A surface made largely of loops rich in glycine, threonine, alanine and proline offers a binder few large side chains to grip. Exposed backbone and small nonpolar patches have to be matched, while nearby lysine, arginine and glutamate need water or polar partners. This was the problem posed to a nanobody by a cupin type-2 domain-containing protein from Pseudomonadota. None of these binders was made or assayed, and all structures and effects on binding are predictions.

Target sequence: MPFFKLDEIPGAVVAPGHSTAYGPTITGDELEIGWYTEPKGTGAKAHHHKSEQMMLVVSGRLRMRIADETREIGPGEVALILSDQEHEQIALEEGTRFVSFKTSTGQVPDGE

Starting nanobody: QVQLVESGGGLVQSGDSLRLSCTASGRTIEYMTLGWYRQAPGKRRELVADINPIGITNYADSVKGRFTISRDNTKDTVYLQMNSLKPEDTAVYYCNAYSFEASEDYWGKGTQVTVSS

This is the structural model for those sequences.
């Protein structure tokens, strides 16, 4: 069945060990979508991966560093993270939620 | 800046328990990932356990089922309960705190745990 309700999918911590983001993920053959909450004052440690990623903030506010650039992004704003770009983030507000899109490379391990 | 002070190490016998404590000063630890690492002579420092700001824990395979990490944010303290200790657990144990805000790790000076057979 190709139709999903994200609020009905059980969530999990996305990358235990370096991230506090949690929520459901749907993985297709080429693409992955995540619907994540980031608790205020927490985020993801600096890391990199082969998968290209876009992050769309839906509510709240993230501070993102991608390579040498740091920006705060809020609702309706997007961060593009190219393959192997180092990035890190922190949620600045309670209720920070974002959609994460990644290429679903399956066989390429997430970064170190 | 955060200062971390470990306590509770010592010399014990195989099968004994110890509880390590680490208290932070300078900043509240509420939004930090807290952890315990250990280093035995001639070996590299390895993760023993960590606990993130929302309470999710992670353990090295060698300590699962024997060690428990916990945190008390009201006391700015992280604990490591170590049960069923083995001689292989002998090491200096280091407290770690990671700040997402500063993108920095802070380290304690370590406390020695020695388990005799």
């Amino acid at each position: 069945m190709p139709f999903f309700k994200l609020d009905e999918i059980p969530g999990a911590v996305v990358a235990p060990g370096h991230s506090t983001a949690y929520g459901p993920t749907i993985t297709g053959d080429e693409l992955e979508i995540g619907w994540y909450t980031e608790p205020k004052g927490t985020g993801a440690k600096a890391h990199h991966h082969k998968s290209e990623q876009m992050m769309l903030v839906v509510s709240g506010r993230l501070r993102m560093r991608i390579a040498d650039e740091t920006r705060e992004i809020g609702p309706g704003e997007v961060a593009l993270i190219l393959s192997d770009q180092e990035h890190e983030q922190i949620a600045l507000e309670e209720g920070t939620r974002f959609v994460s899109f990644k290429t679903s490379t399956g066989q390429v391990p997430d970064g170190e | 800046q955060v200062q971390l002070v470990e306590s509770g190490g010592g010399l014990v016998q195989s099968g004994d328990s110890l509880r390590l404590s680490c208290t932070a000063s300078g900043r509240t630890i509420e939004y930090m990932t807290l952890g315990w690492y250990r280093q035995a002579p001639g070996k590299r420092r390895e993760l023993v356990a960590d606990i993130n700001p929302i309470g999710i824990t992670n353990y090295a395979d060698s300590v699962k089922g024997r060690f428990t990490i916990s945190r008390d944010n009201t006391k700015d303290t992280v604990y490591l309960q170590m049960n069923s200790l083995k001689p292989e657990d002998t090491a200096v144990y280091y407290c770690n705190a990671y700040s997402f805000e500063a993108s920095e790790d802070y380290w304690g000076k370590g406390t020695q745990v020695t388990v005799s057979s």

Numbering runs sequentially along each chain rather than following an antibody scheme, and residues belong to the nanobody unless assigned to the target. Each mutant was built on and compared with the reference, the best design up to that point.

At the start, Phe100 in CDR3 lay against target Thr20, Thr42, Gly43, Ala44 and Ile90. Nearby, Ser103 hydrogen-bonded to target Glu88, and the Glu101 backbone to target Arg63. CDR1 and CDR2 rested on the target's loops.

## Position 98

Changing Tyr98 to His in CDR3 gave what was expected to be a weaker binder. Tyrosine had rested against target Lys45, whereas the mutant could not be placed reliably. The smaller ring may have covered the lysine's aliphatic stem less well.

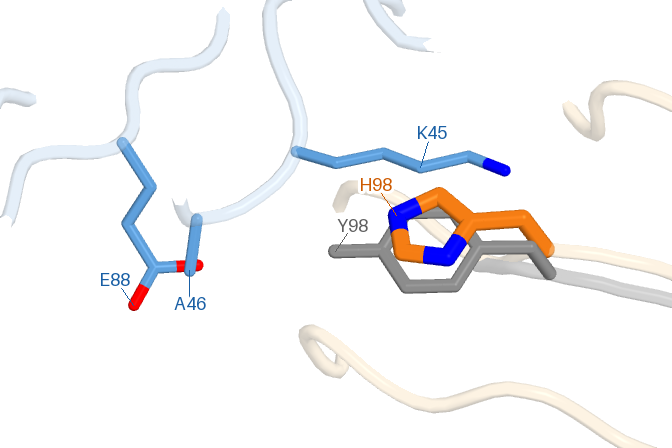
Tyr98 to His near target Lys45, Ala46 and Glu88, with the old side chain gray, the new one orange and target residues blue. Throughout, dashed lines are the polar contacts of just the one model drawn; a bond that most other predictions lack is treated as absent in the text.

## Positions 30, 56 and 98

With Glu30 to Lys, Ile56 to Leu and Tyr98 to His, a much weaker binder was expected. Glu30 in CDR1 had no lasting contact, while Ile56 in CDR2 had touched target Val13. No dependable complex emerged, and the extra loss beyond His98 alone could not be divided between the other replacements.

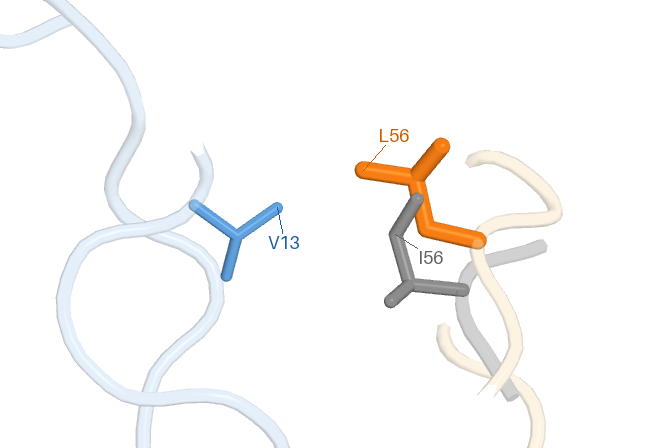
Ile56 to Leu beside target Val13.

## Positions 28, 53 and 99

The mutant combining Thr28 to Ser, Pro53 to Ala and Ser99 to Asp was expected to be a far weaker binder. Of these residues, only Pro53 in CDR2 had steadily engaged the target, at Thr42. Losing its rigid ring might have loosened the loop, but the mutant's placement was too uncertain to tell.

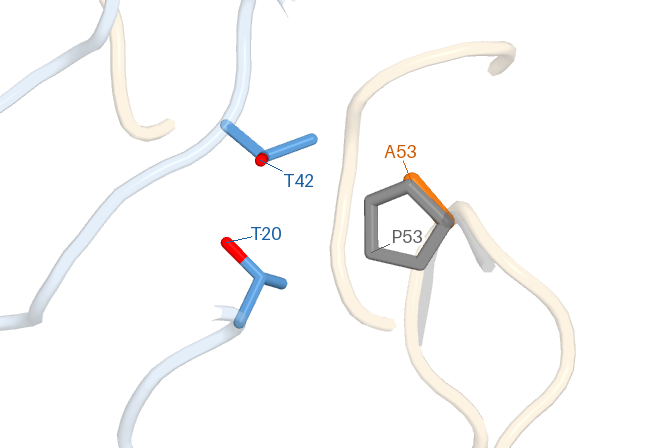
Pro53 to Ala near target Thr20 and Thr42.

## Positions 31, 54 and 56

Tyr31 to Asn, Ile54 to Tyr and Ile56 to Met together made for an expected weaker binder. Tyr31 in CDR1 had covered target Lys40, Gly41 and Thr42, and the isoleucines had met target Pro39 and Val13, respectively. Reshaping all these patches at once left no trustworthy binding geometry.

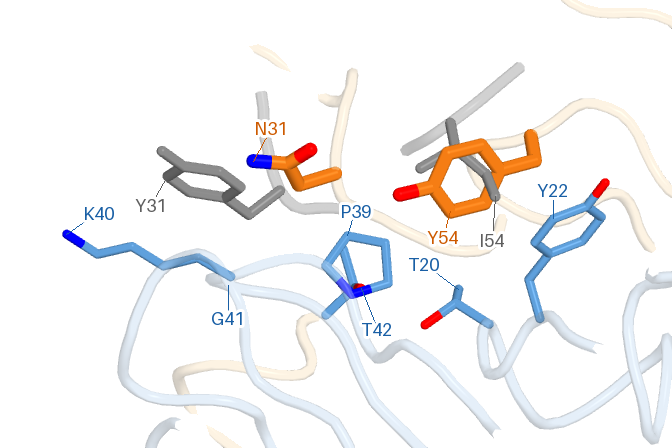
Ile54 to Tyr and Tyr31 to Asn along target Pro39, Lys40, Gly41 and Thr42.

## Positions 28, 33 and 104

After Thr28 to Ser, Thr33 to Ile and Glu104 to Lys, the binder was expected to be about as strong as before. Positions 28 and 104 stayed out of steady contact, which may explain why even a charge reversal was tolerated. Ile33 in CDR1 only grazed target Gly17 and Lys45. The starting design remained the reference.

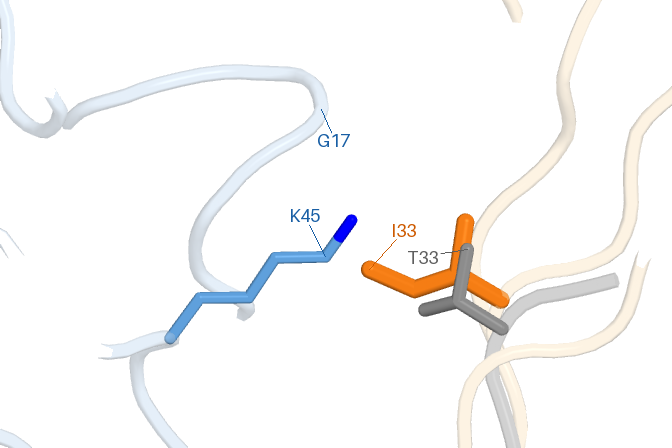
Thr33 to Ile near target Gly17 and Lys45.

## Positions 33, 52 and 56

Thr33 to Leu, Asn52 to Pro and Ile56 to Leu yielded what was expected to be a stronger binder, and this became the reference. Leu33 reached target Thr20, where threonine had made no stable contact, and Pro52 kept the contact that asparagine had with that same residue. Leu56 moved from target Val13 to Ala12 and Tyr22.

The nanobody also shifted on the target. Framework Leu47 and CDR2 Asn58 settled against target Pro16, and Asp50 hydrogen-bonded to the backbone of target Gly17. Tyr31 left target Lys40 and Gly41, and Glu101 lost its backbone bond to target Arg63. Better nonpolar coverage plausibly outweighed these losses, although no single replacement could be credited.

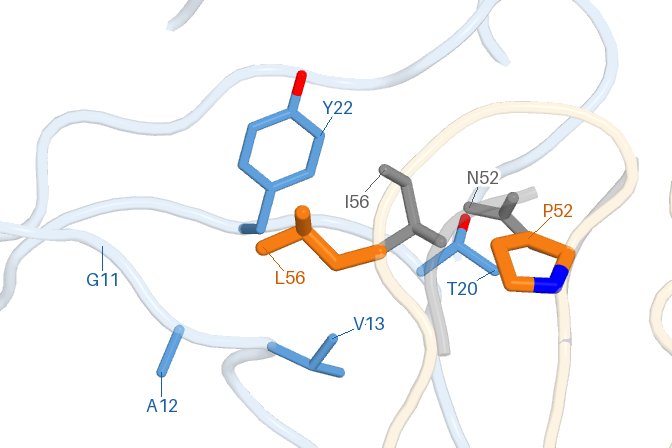
Ile56 to Leu and Asn52 to Pro near target Ala12, Val13, Thr20 and Tyr22, with the old binder laid onto the new pose.

## Positions 52, 54 and 99

A far weaker binder was expected from Pro52 to Asn, Ile54 to Phe and Ser99 to Ala. Pro52 had lain against target Thr20 and Ile54 against target Pro39, with Ser99 uninvolved. The mutant found no convincing position, perhaps because CDR2 became more flexible while having to accommodate a bulky ring.

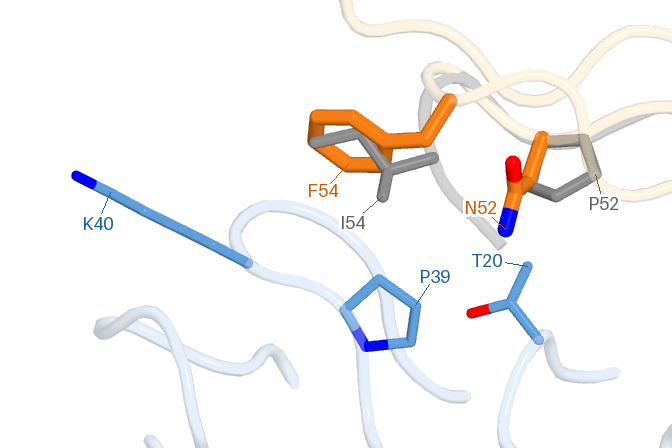
Ile54 to Phe and Pro52 to Asn near target Thr20, Pro39 and Lys40, with the mutant laid onto the reference pose.

## Positions 54, 55 and 56

Replacing consecutive CDR2 residues, Ile54 to Trp, Gly55 to Tyr and Leu56 to Ser, was expected to produce a much weaker binder. This stretch had spanned target Pro39, Tyr22 and Ala12, with glycine making only glancing contact. How the mutant would sit was unresolved. The large rings may have crowded the loop, and serine offered little to replace leucine's nonpolar surface.

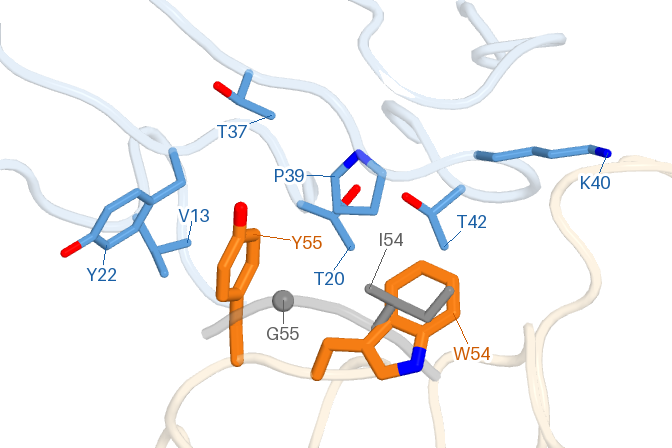
Gly55 to Tyr and Ile54 to Trp near target Thr20, Tyr22 and Pro39.

## Positions 52, 54 and 56

The mutant with Pro52 to Asn, Ile54 to Val and Leu56 to Ile was expected to be a weaker binder. Asn52 still met target Thr20 and Val54 target Pro39, while Ile56 kept target Tyr22 and traded Ala12 for Val13. Leu33 gained target Gly17, but Leu47 lost target Pro16. These modest changes suggested a poorer fit without identifying its cause.

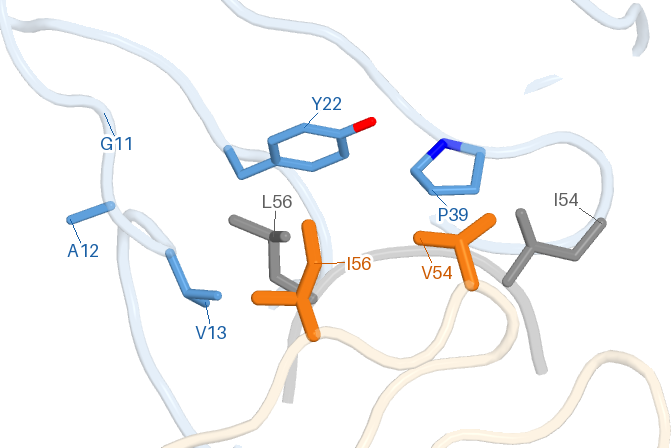
Leu56 to Ile and Ile54 to Val near target Ala12, Val13, Tyr22 and Pro39.

## Positions 56, 58 and 103

Leu56 to Ile, Asn58 to Glu and Ser103 to Asn led to a binder expected to be weaker. Ile56 again exchanged target Ala12 for Val13, and Asn103 preserved the hydrogen bond to target Glu88. Glu58, like asparagine, lay on target Val13 and Pro16. A charge against those nonpolar residues could have been costly, though it was not tried alone.

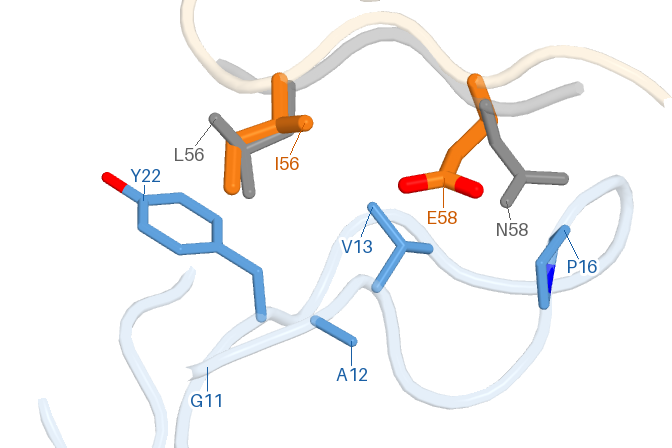
Leu56 to Ile and Asn58 to Glu near target Val13, Pro16 and Tyr22.

## Position 98 on the current reference

With Tyr98 to His alone, the expectation was an essentially unchanged binder, and tyrosine was retained. Histidine leaned on target Lys45 as tyrosine had. Since this replacement had been unfavorable in the starting design, the remodelled interface may have depended less on ring size here.

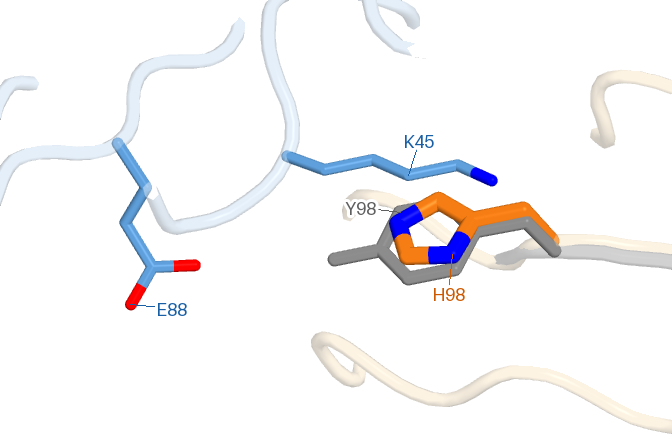
Tyr98 to His beside target Lys45 and Glu88.

## Positions 98, 103 and 105

In CDR3, Tyr98 to Ser, Ser103 to Asn and Asp105 to Glu were together expected to give a far weaker binder. The reference had held target Lys45 between the Tyr98 ring and a salt bridge from Asp105, with Ser103 bonded to target Glu88. The mutant had no credible docking arrangement. Asn103 had kept its bond earlier, so disturbing the lysine's partners was a plausible cause.

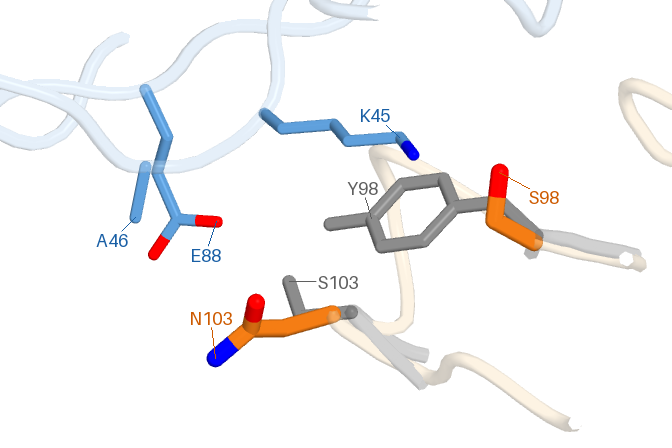
Ser103 to Asn and Tyr98 to Ser near target Lys45 and Glu88, with the mutant laid onto the reference pose.

## Position 58

The single replacement Asn58 to Val was expected to make a stronger binder, and it was carried forward as the reference. Valine occupied the same patch on target Val13 and Pro16. These side chains cannot hydrogen-bond to an amide, so a small hydrocarbon probably suited them better, in keeping with the earlier glutamate result. The gain came despite Pro52 losing target Thr20 and Asp105 losing its salt bridge to target Lys45.

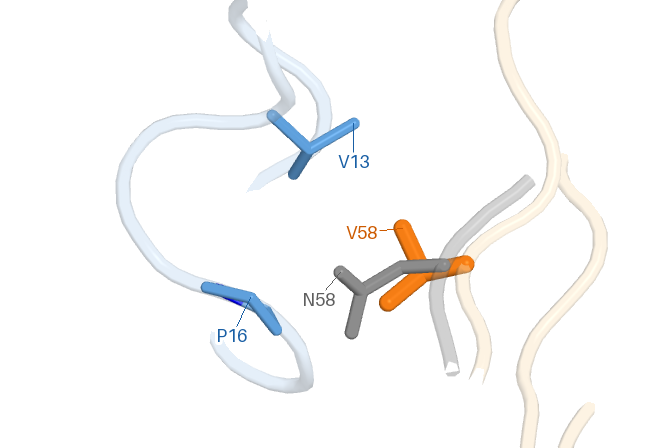
Asn58 to Val against target Val13 and Pro16.

## Positions 55, 56 and 96

Gly55 to Ser, Leu56 to Phe and Asn96 to Gly left a binder expected to be much weaker. Ser55 brushed target Tyr22 as well as Pro39, Phe56 took over leucine's contacts, by then target Val13 and Tyr22, and Gly96 in CDR3 gave up a faint touch on target Lys45. The Asp105 salt bridge returned, but Leu33 lost target Thr20 and Ile54 lost target Pro39. Added bulk in CDR2 may have displaced this packing.

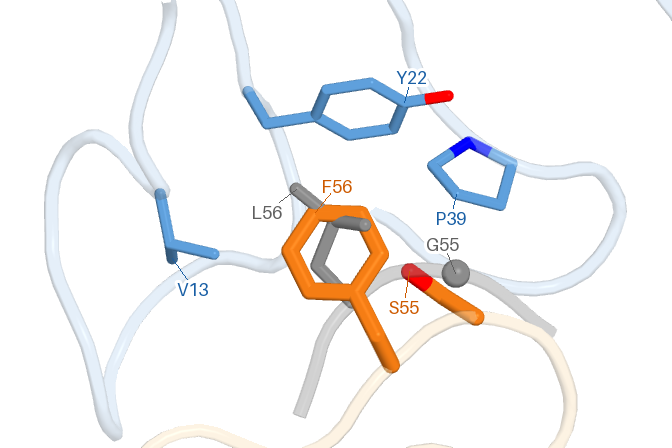
Leu56 to Phe and Gly55 to Ser near target Val13, Tyr22 and Pro39.

## Position 100

On its own, Phe100 to His in CDR3 was expected to give a far weaker binder. Histidine retained target Thr42, Gly43 and Ile90 and added a hydrogen bond to the Gly43 backbone, but lost target Thr20 and Ala44. The new bond apparently could not compensate for a smaller, more polar ring in this spot.

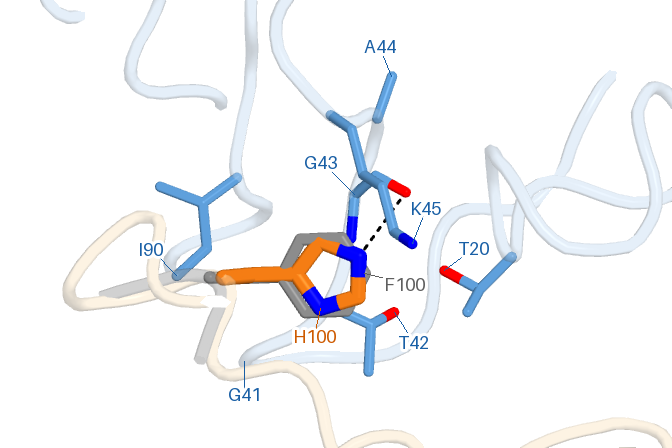
Phe100 to His among target Thr20, Thr42, Gly43, Ala44 and Ile90.

## Position 55

For Gly55 to Asn in CDR2, the expected result was a much weaker binder. Glycine had just skimmed target Pro39, asparagine made no persistent contact, and Pro52 regained target Thr20. These contacts did not explain so large a loss. Every mutant that replaced Gly55 fared badly, suggesting that the loop needed glycine's backbone freedom or lack of bulk.

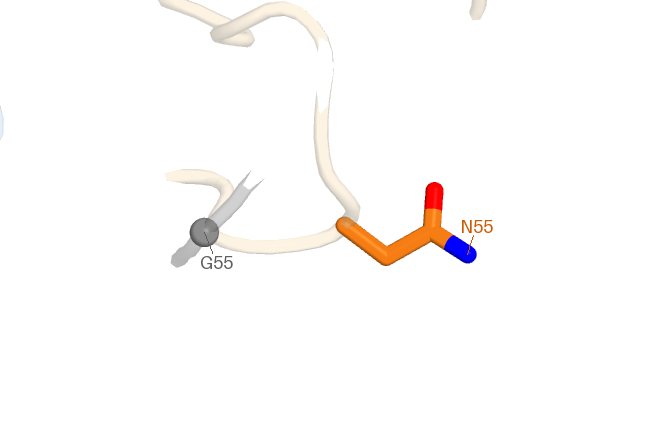
Gly55 to Asn, with the old binder laid onto the new pose and no target residue close enough to be drawn.

## The resulting design

The best design carried Thr33 to Leu, Asn52 to Pro, Ile56 to Leu and Asn58 to Val. It was expected to be a far stronger binder than the starting nanobody, although confidence in its modelled interface was only moderate.

Final nanobody: QVQLVESGGGLVQSGDSLRLSCTASGRTIEYMLLGWYRQAPGKRRELVADIPPIGLTVYADSVKGRFTISRDNTKDTVYLQMNSLKPEDTAVYYCNAYSFEASEDYWGKGTQVTVSS

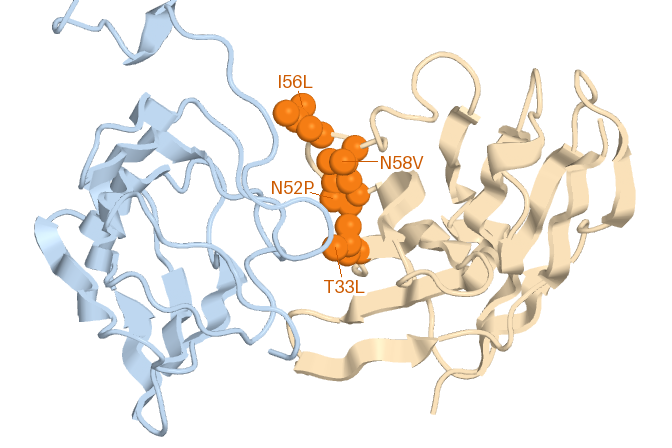
The whole final complex, with the target pale blue, the binder pale orange and side chains that differ from the start as orange spheres.

## What the predictions favored

The predictions favored nonpolar side chains fitted to the target's loops. Single replacements supported phenylalanine at 100, against target Thr20, Thr42 to Ala44 and Ile90, and valine at 58, against target Val13 and Pro16. They also supported glycine at 55, probably for loop shape. Less directly, the results favored Leu33 on target Thr20, Pro53 on target Thr42, Ile54 on target Pro39 and Leu56 on target Val13 and Tyr22, with proline at 52. Leu47 added cover over target Pro16.

A ring at 98, tyrosine or in the later pose histidine, suited target Lys45. Polar pairing in the final model came from Asp50 with the target Gly17 backbone, Ser103 with target Glu88, and a salt bridge from Glu101 to target Arg63.

The clearest things to avoid were trading Phe100 for a polar ring and replacing Gly55. On evidence from combined replacements, the predictions also disfavored aromatic bulk at 54 to 56, a negative charge at 58 and serine at 98.